# Shaping an antibody against an alphaproteobacterial toxin

An arginine projects from a loop of the target, a toxin from Alphaproteobacteria, into a cluster of polar side chains on the antibody's light chain. Further along that loop, a leucine and a phenylalanine face the heavy chain.

Target sequence: MTIRLSGQAKSDLEEIRTYTVETWGRDQWLVYYRQLVTAFERITGDPDAGRDRSLFVPGMRSVNCQRHVIFYKRLDAADGAAVILRIVHQRRNMPALVYYEDLDGG

Starting antibody Fv: VH: QVQLVQSGAEVKKPGASVKVSCKASGYNFLESSYEWVRQAPRQGLEWMGEIAPRRGLSRLNQKFKDRVTMTRDTSTSTVYMELSSLRSEDTAVYYCARTAGTTFDTYWGQGTLVTVSS VL: DIVMTQTPLSLSVTPGQPASISCRSSQSLVNSFGVTNLYWYLHKPGQPPQLLIYEGSNRASGVPDRFSGSGSGTDFTLKISRVEAEDVGVYYCMQDAQYPNTFGGGTKVEIK

The two are predicted to dock like this:
């Protein structure tokens, strides 16, 4: 089973890395990154366990990882792959961030 | 500050319908979801459903089946709950609440008393 | 539907003494990520309900640290270390592990 990151999720991850390295150093970032990867692996192992967010984006679910929330969606492919849509800080208004960025072409 | 202001108390006869409004302010209306909870006299809290205003999608407690509808008006930042075919047991205080997914902050409206009597 | 059973139905507490409220669910509220889908609310007379505890043990913003939540699986407890007059009201547990969301029957807390 494969996990993929959206372009927006890759950007989110880079922002988290930059902030964490600048604030607490590289060692703390590596610890946090492993926790995120563990959460991604749990999503692929049980993609239906996350909190149902389908009222915002059809098929979307979320899980918490430390200070962040991981938004994801199952793909309809036979391999059961999942796409990480966003990784946002838990104190942000996260549904709007996912929804608006999906719609905003500029 | 987030505020939810509900419409005023209503008195209805059995068989009628009621539509309760909940106007949101203080945050972008489309960035949240809204739940409806009621409490009948001398009873506990009962979840009725939720609506996400951006797409107008709702999830309803099957106990109410086709009697409950949840809608919104994005131009006025207002969500609505309509309960039809009213019975005396629908007498309750109806609350709306804002849920922003994973935020720690949950905000409630002041409640709307709906009385169903002959 | 997940049934939520609260005990006791009421408590009469001397100010400054501890109080403990139990909530039991008909099935586990803990998902495979270890998240507990259990919440505690306080409904004071004349006010809307207010969230006290989310995800089993986390205090909501502005909630005093005399409130604590604990438990796992199907058995959960809300504790008030020193009850104050402002704590009077009905306490509810609620689950959002499975739709429809359901509340416990409530526990009324009064001051002696």

Every structure and binding effect described here is computed, not measured. Numbering runs sequentially along each chain and follows no antibody scheme. Each variant is compared with the working design, the best so far, which is initially the starting Fv.

## Heavy Arg59Ala/Gly101Glu/Phe104Asp

What follows from removing a positive charge in CDR-H2 and adding two acids to CDR-H3?

Prediction: The variant ranks lower. Heavy Arg59 forms a salt bridge with target Asp52, hydrogen-bonds to Ser54 and rests on Leu55. Heavy Gly101 only grazes target Arg53, and heavy Phe104 has no consistent partner. Alanine cannot replace the arginine's polar bonds, but the variant has no reliable placement, and no single change can be blamed.

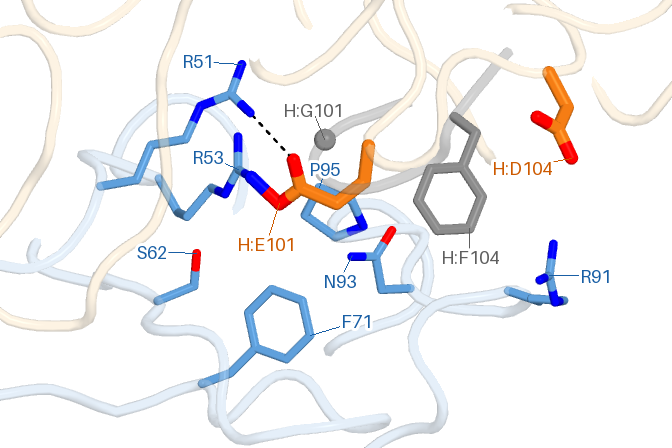
Heavy Gly101Glu/Phe104Asp near target Arg51, Arg53 and Phe71, with old side chains gray, new ones orange and target residues blue. Only one of the repeated predictions is pictured each time, with dashes for its possible hydrogen bonds; only those that persist from model to model count as bonds in the text.

## Heavy Ser33Tyr/Arg55Tyr/Leu57Val

How do two tyrosines and a valine fare in CDR-H1 and CDR-H2?

Prediction: A far weaker binder is expected. In the working design, heavy Ser33, Arg55 and Leu57 touch target Phe56, Tyr99 and Leu55, respectively. The new rings might crowd this patch, or valine might fall short of it, but the modelled complex is too uncertain to say.

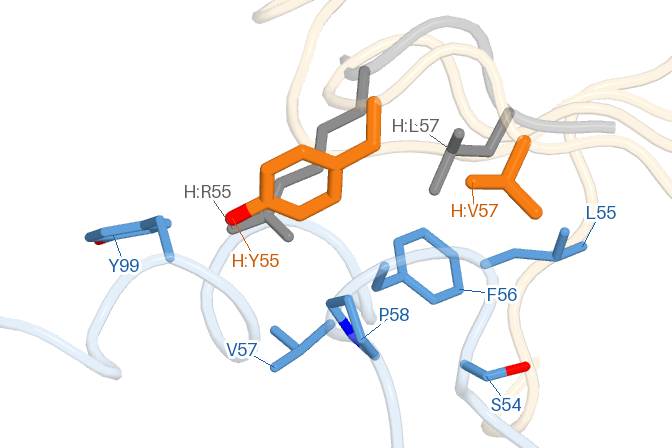
Heavy Arg55Tyr/Leu57Val with target Leu55, Phe56 and Tyr99.

## Heavy Arg59Asn

What happens when this CDR-H2 arginine alone becomes asparagine?

Prediction: The design ranks lower, with no dependable binding arrangement. Asparagine is polar, but shorter and uncharged, so it cannot form the salt bridge to target Asp52 and may not reach Ser54 or Leu55. Arginine's charge and reach probably matter here.

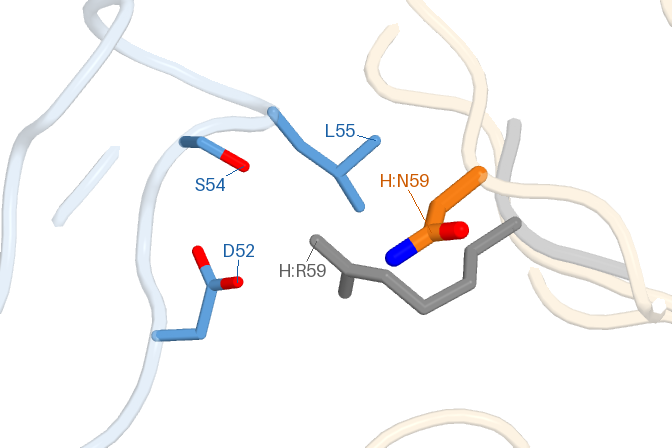
Heavy Arg59Asn with target Asp52, Ser54 and Leu55.

## Light Phe33Leu

How does leucine compare with an aromatic ring in CDR-L1?

Prediction: The two rank about the same. Light Phe33 lies against target Arg42, Ile43, Ala49 and Val63. Leucine keeps all but Ile43, while heavy Glu31 gains contact with target Pro95. A smaller hydrophobic group seems adequate in this setting, but the working design keeps phenylalanine.

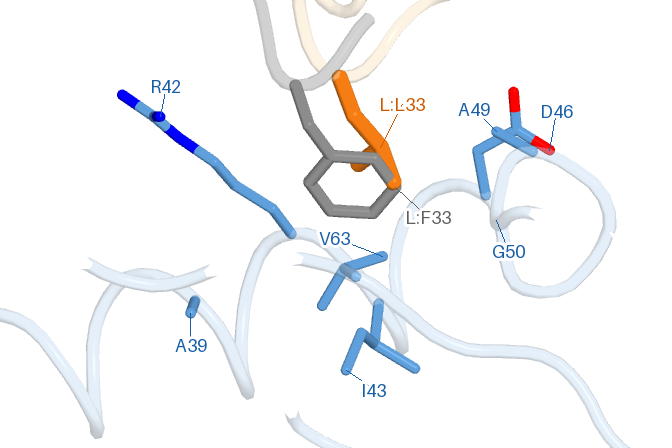
Light Phe33Leu with target Arg42, Ile43, Ala49 and Val63.

## Heavy Phe104Tyr

What does adding a hydroxyl to this CDR-H3 ring do?

Prediction: The rank is essentially unchanged. Where phenylalanine has no persistent contact, tyrosine leans on target Arg51 and hydrogen-bonds to it, and light Tyr99 now meets target Asp52. The new bond may merely repay the cost of taking polar groups out of water. The change is not kept.

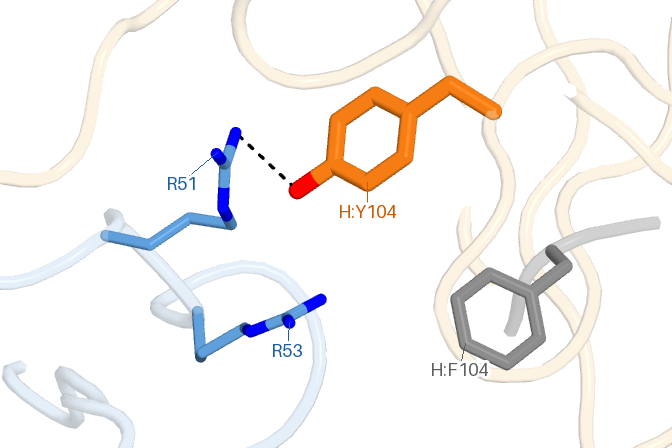
Heavy Phe104Tyr with target Arg51 and Arg53, the old binder superimposed on the new pose.

## Heavy Ala52Pro

How does CDR-H2 respond to a proline?

Prediction: This variant ranks far lower. Heavy Ala52 nestles against target Leu55 and Phe56, whereas the proline version finds no convincing fit. Proline restricts the backbone and removes its amide hydrogen, so it may distort the loop or crowd this close contact.

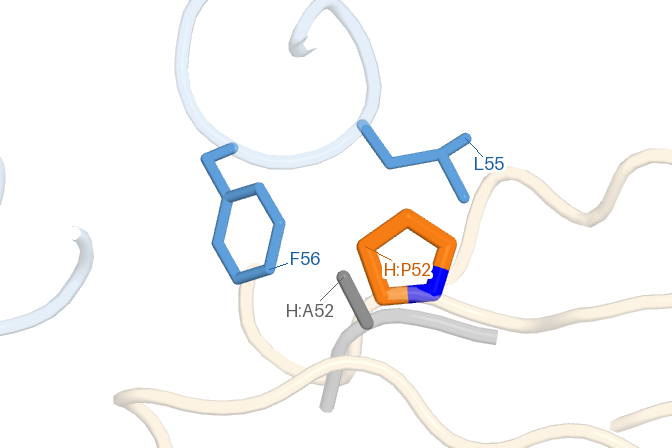
Heavy Ala52Pro with target Leu55 and Phe56, the variant superimposed on the earlier design's pose.

## Heavy Gly101Leu

What is the effect of replacing this CDR-H3 glycine with leucine?

Prediction: The variant is expected to be a stronger binder and becomes the working design. Glycine hardly reaches target Arg53. Leucine hydrogen-bonds to it through the backbone and lies against target Arg53, Phe56, Phe71 and Met94, probably filling a vacant, largely hydrophobic hollow. Light Asn31 and Phe33 also gain packing against target Ala49 and Asp46, respectively, though light Glu55 loses its hydrogen bond to target Asn64.

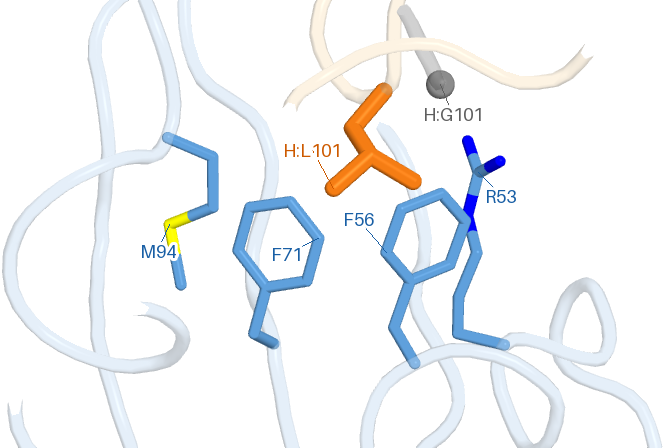
Heavy Gly101Leu with target Arg53, Phe56, Phe71 and Met94.

## Heavy Thr102Ile

What if the next CDR-H3 residue also becomes hydrophobic?

Prediction: It ranks far lower. In the working design, heavy Thr102 touches target Phe71, Val88 and Gln90 and hydrogen-bonds to the backbone of Gln90 and Arg92. The variant cannot be placed with confidence. Isoleucine is similarly branched but larger and lacks the hydroxyl, which suggests that this spot favors a small hydrogen-bonding group.

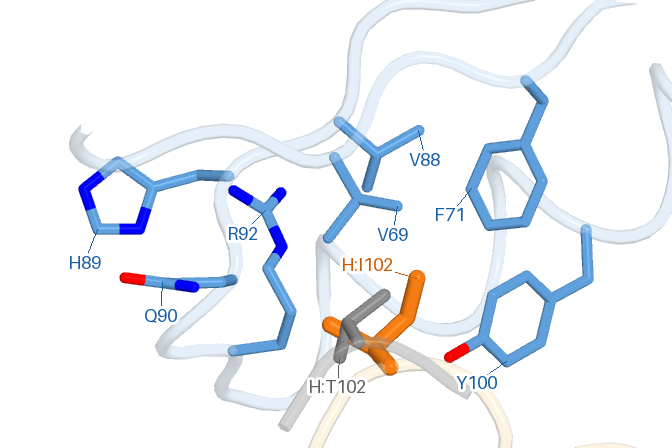
Heavy Thr102Ile with target Phe71, Val88, Gln90 and Arg92.

## Heavy Ser33Leu

How does leucine do in place of this CDR-H1 serine?

Prediction: A weaker binder is expected. Both side chains touch target Phe56, but with leucine, light Asn31 and Phe33 lose their packing against target Ala49 and Asp46. The added bulk may shift the antibody without winning a new partner.

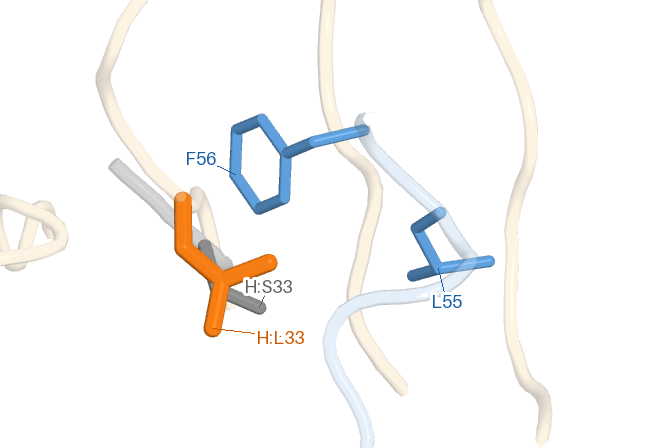
Heavy Ser33Leu with target Leu55 and Phe56.

## Heavy Leu57Ile

What comes of moving a side-chain branch in CDR-H2?

Prediction: The variant ranks lower. Isoleucine still meets target Leu55, and heavy Arg55 gains a hydrogen bond to the backbone of target Ser54. However, heavy Thr102 loses its bond to target Gln90, and light-chain packing at target Ala49 and Asp46 is reduced. Branching nearer the backbone may alter how the antibody sits.

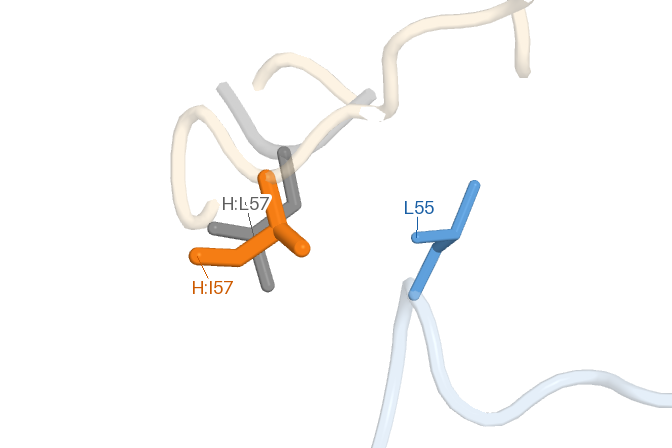
Heavy Leu57Ile with target Leu55.

## Heavy Arg55Tyr

How does this CDR-H2 tyrosine fare on its own?

Prediction: It ranks below the working design. Arginine's hydrogen bond to the backbone of target Phe56 gives way to ring packing against that residue. Heavy Thr102 also loses its bond to target Gln90, and light Phe33 its contact with target Asp46. The packing apparently does not make up for these losses.

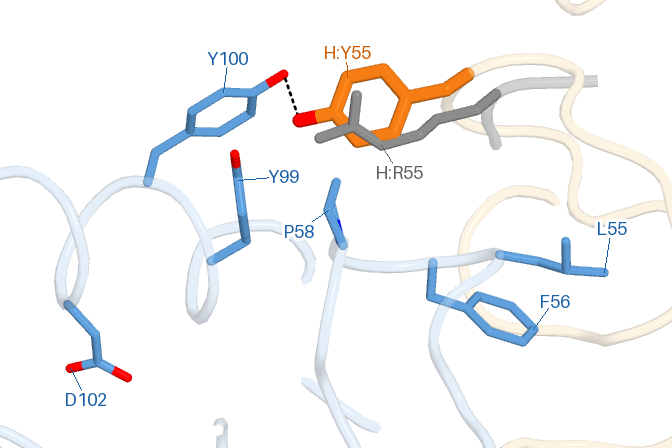
Heavy Arg55Tyr with target Phe56, Pro58 and Tyr99.

## Heavy Arg54Leu

What happens when the neighboring CDR-H2 arginine becomes leucine?

Prediction: This variant ranks higher and is carried forward. Arginine lies against target Tyr99, whereas leucine settles on target Phe56 and Val98, nonpolar partners that plausibly suit it. Heavy Arg55 also gains a salt bridge with target Glu101, so part of the benefit may be indirect.

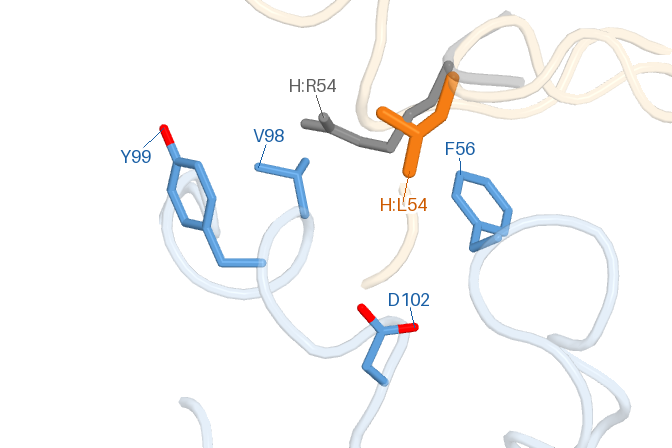
Heavy Arg54Leu with target Phe56, Val98 and Tyr99.

## Heavy Ala100Ser and light Asn37Tyr/Tyr99Arg

What is the net effect of these changes in CDR-H3, CDR-L1 and CDR-L3?

Prediction: The variant ranks about level with the working design. Light Asn37 only brushes target Arg51, while tyrosine rests against it and hydrogen-bonds to the backbone of target Ala49. Light position 99 loses a faint contact with target Asp52, heavy position 100 remains without a steady partner, and heavy Thr102 gains target Val88. The effects may cancel or may all be small, and none of the changes is kept.

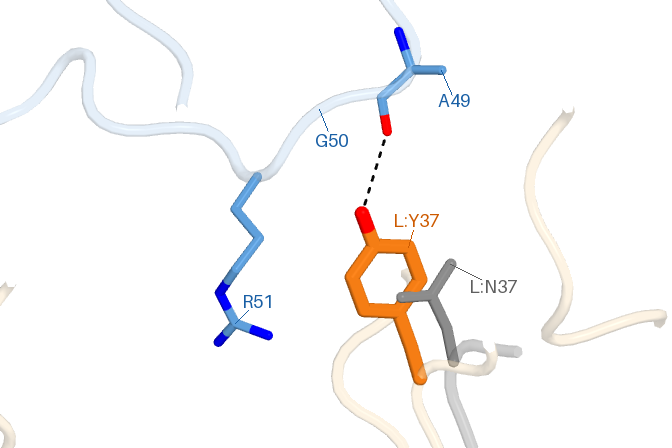
Light Asn37Tyr with target Ala49, Gly50 and Arg51.

## Heavy Ser33Thr/Thr106Gln and light Asn37Tyr

How does the same tyrosine do alongside these changes in CDR-H1 and CDR-H3?

Prediction: The combination is expected to be a stronger binder, and all three changes enter the working design. Light Tyr37 again turns a glancing contact with target Arg51 into packing. Heavy Thr33 touches target Phe56 less than serine does, and neither residue at heavy position 106 holds a contact.

Elsewhere, heavy Glu31 gains hydrogen bonds to the backbone of target Ala96 and Leu97 and lies against Leu97. Heavy Glu31 and Thr102 let go of target Met94, and light Phe33 of target Ile43. The resettling of heavy Glu31 may explain the gain, but no one change can take the credit.

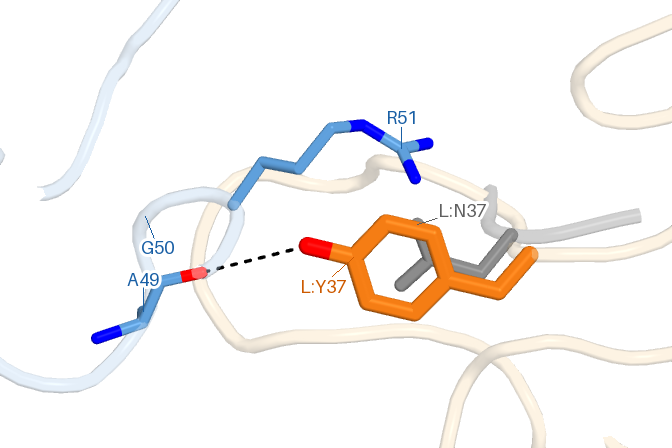
Light Asn37Tyr beside target Ala49, Gly50 and Arg51.

## Heavy Asn28Thr/Gln106Glu and light Phe33Leu

What if the CDR-L1 leucine returns, with a threonine in CDR-H1 and an acid in CDR-H3?

Prediction: The result ranks far lower. Light Leu33 keeps target Arg42, Ala49 and Val63 but loses Asp46. Heavy Thr28 newly grazes target Asn93, and heavy position 106 still has no partner. Heavy Thr102 gains contacts with target Val88 and Arg92, yet heavy Glu31 loses its backbone bonds to target Ala96 and Leu97 and its packing against Leu97. That loss may matter most. Light Phe33Leu alone is neutral in the starting design, and the responsible change remains unclear.

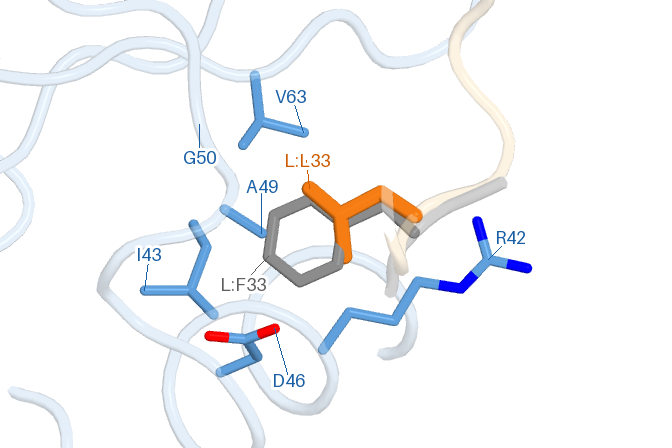
Light Phe33Leu with target Arg42, Asp46, Ala49 and Val63.

## Heavy Phe104Thr/Asp105Gly and light Glu55Asp

How do smaller residues in CDR-H3 and CDR-L2 affect the design?

Prediction: It is expected to be a far weaker binder. In the working design, heavy Phe104 now lies against target Arg51 and heavy Asp105 forms a salt bridge with target Arg91. Both contacts vanish, although light Asp55 preserves the salt bridge to target Arg51. Heavy Leu101 also loses its bond to target Arg53, and heavy Leu54 and Thr102 part from target Leu97 and Val69. Glycine may loosen CDR-H3, but the changes cannot be separated.

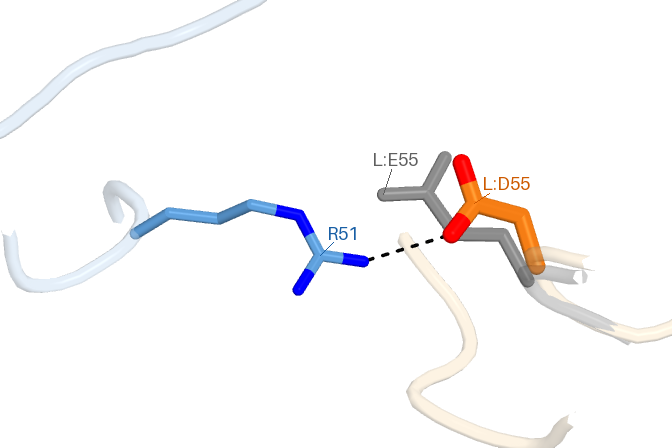
Light Glu55Asp with target Arg51.

## What this target wants from a binder

The best design carries heavy Ser33Thr/Arg54Leu/Gly101Leu/Thr106Gln and light Asn37Tyr. It ranks far higher than the start, and its interface is predicted with moderate confidence.

Final sequence: VH: QVQLVQSGAEVKKPGASVKVSCKASGYNFLESTYEWVRQAPRQGLEWMGEIAPLRGLSRLNQKFKDRVTMTRDTSTSTVYMELSSLRSEDTAVYYCARTALTTFDQYWGQGTLVTVSS VL: DIVMTQTPLSLSVTPGQPASISCRSSQSLVNSFGVTYLYWYLHKPGQPPQLLIYEGSNRASGVPDRFSGSGSGTDFTLKISRVEAEDVGVYYCMQDAQYPNTFGGGTKVEIK

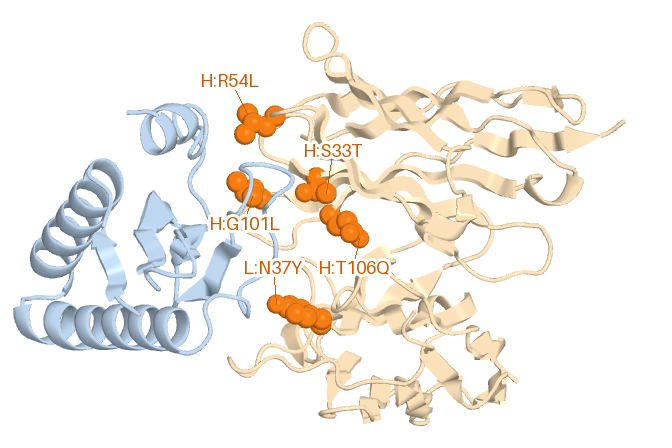
The whole final complex, with the target pale blue, the binder pale orange and side chains that differ from the start as orange spheres.

The predictions favor hydrophobic side chains that fit around target Phe56. Leucines at heavy 54 and 101 have the clearest support, since each raises the rank as a single change. Shape matters nearby, where the favored residues are alanine at heavy 52, leucine at heavy 57 and a small residue at heavy 33.

They also favor keeping specific polar partners: heavy Arg59 for target Asp52 and Ser54, heavy Arg55 for target Glu101 and the Phe56 backbone, and heavy Thr102 for the backbone of target Gln90. Heavy Glu31, against target Ala96 and Leu97, and heavy Asp105, against target Arg91, look useful too, though that evidence comes from combined changes.

In the final model, target Arg51 sits among the acids light Glu55 and Asp96 and the rings of light Tyr37, light Tyr39 and heavy Phe104. Light Phe33 adds a hydrophobic contact near target Val63. Extra contacts with target Arg51 do not by themselves ensure a higher rank.

The predictions argue most strongly against proline at heavy 52 and isoleucine at heavy 102. They also disfavor bulk at heavy 33, tyrosine at heavy 55, branching near the backbone at heavy 57, a short neutral residue at heavy 59, and shrinking heavy 104, heavy 105 and light 55 together.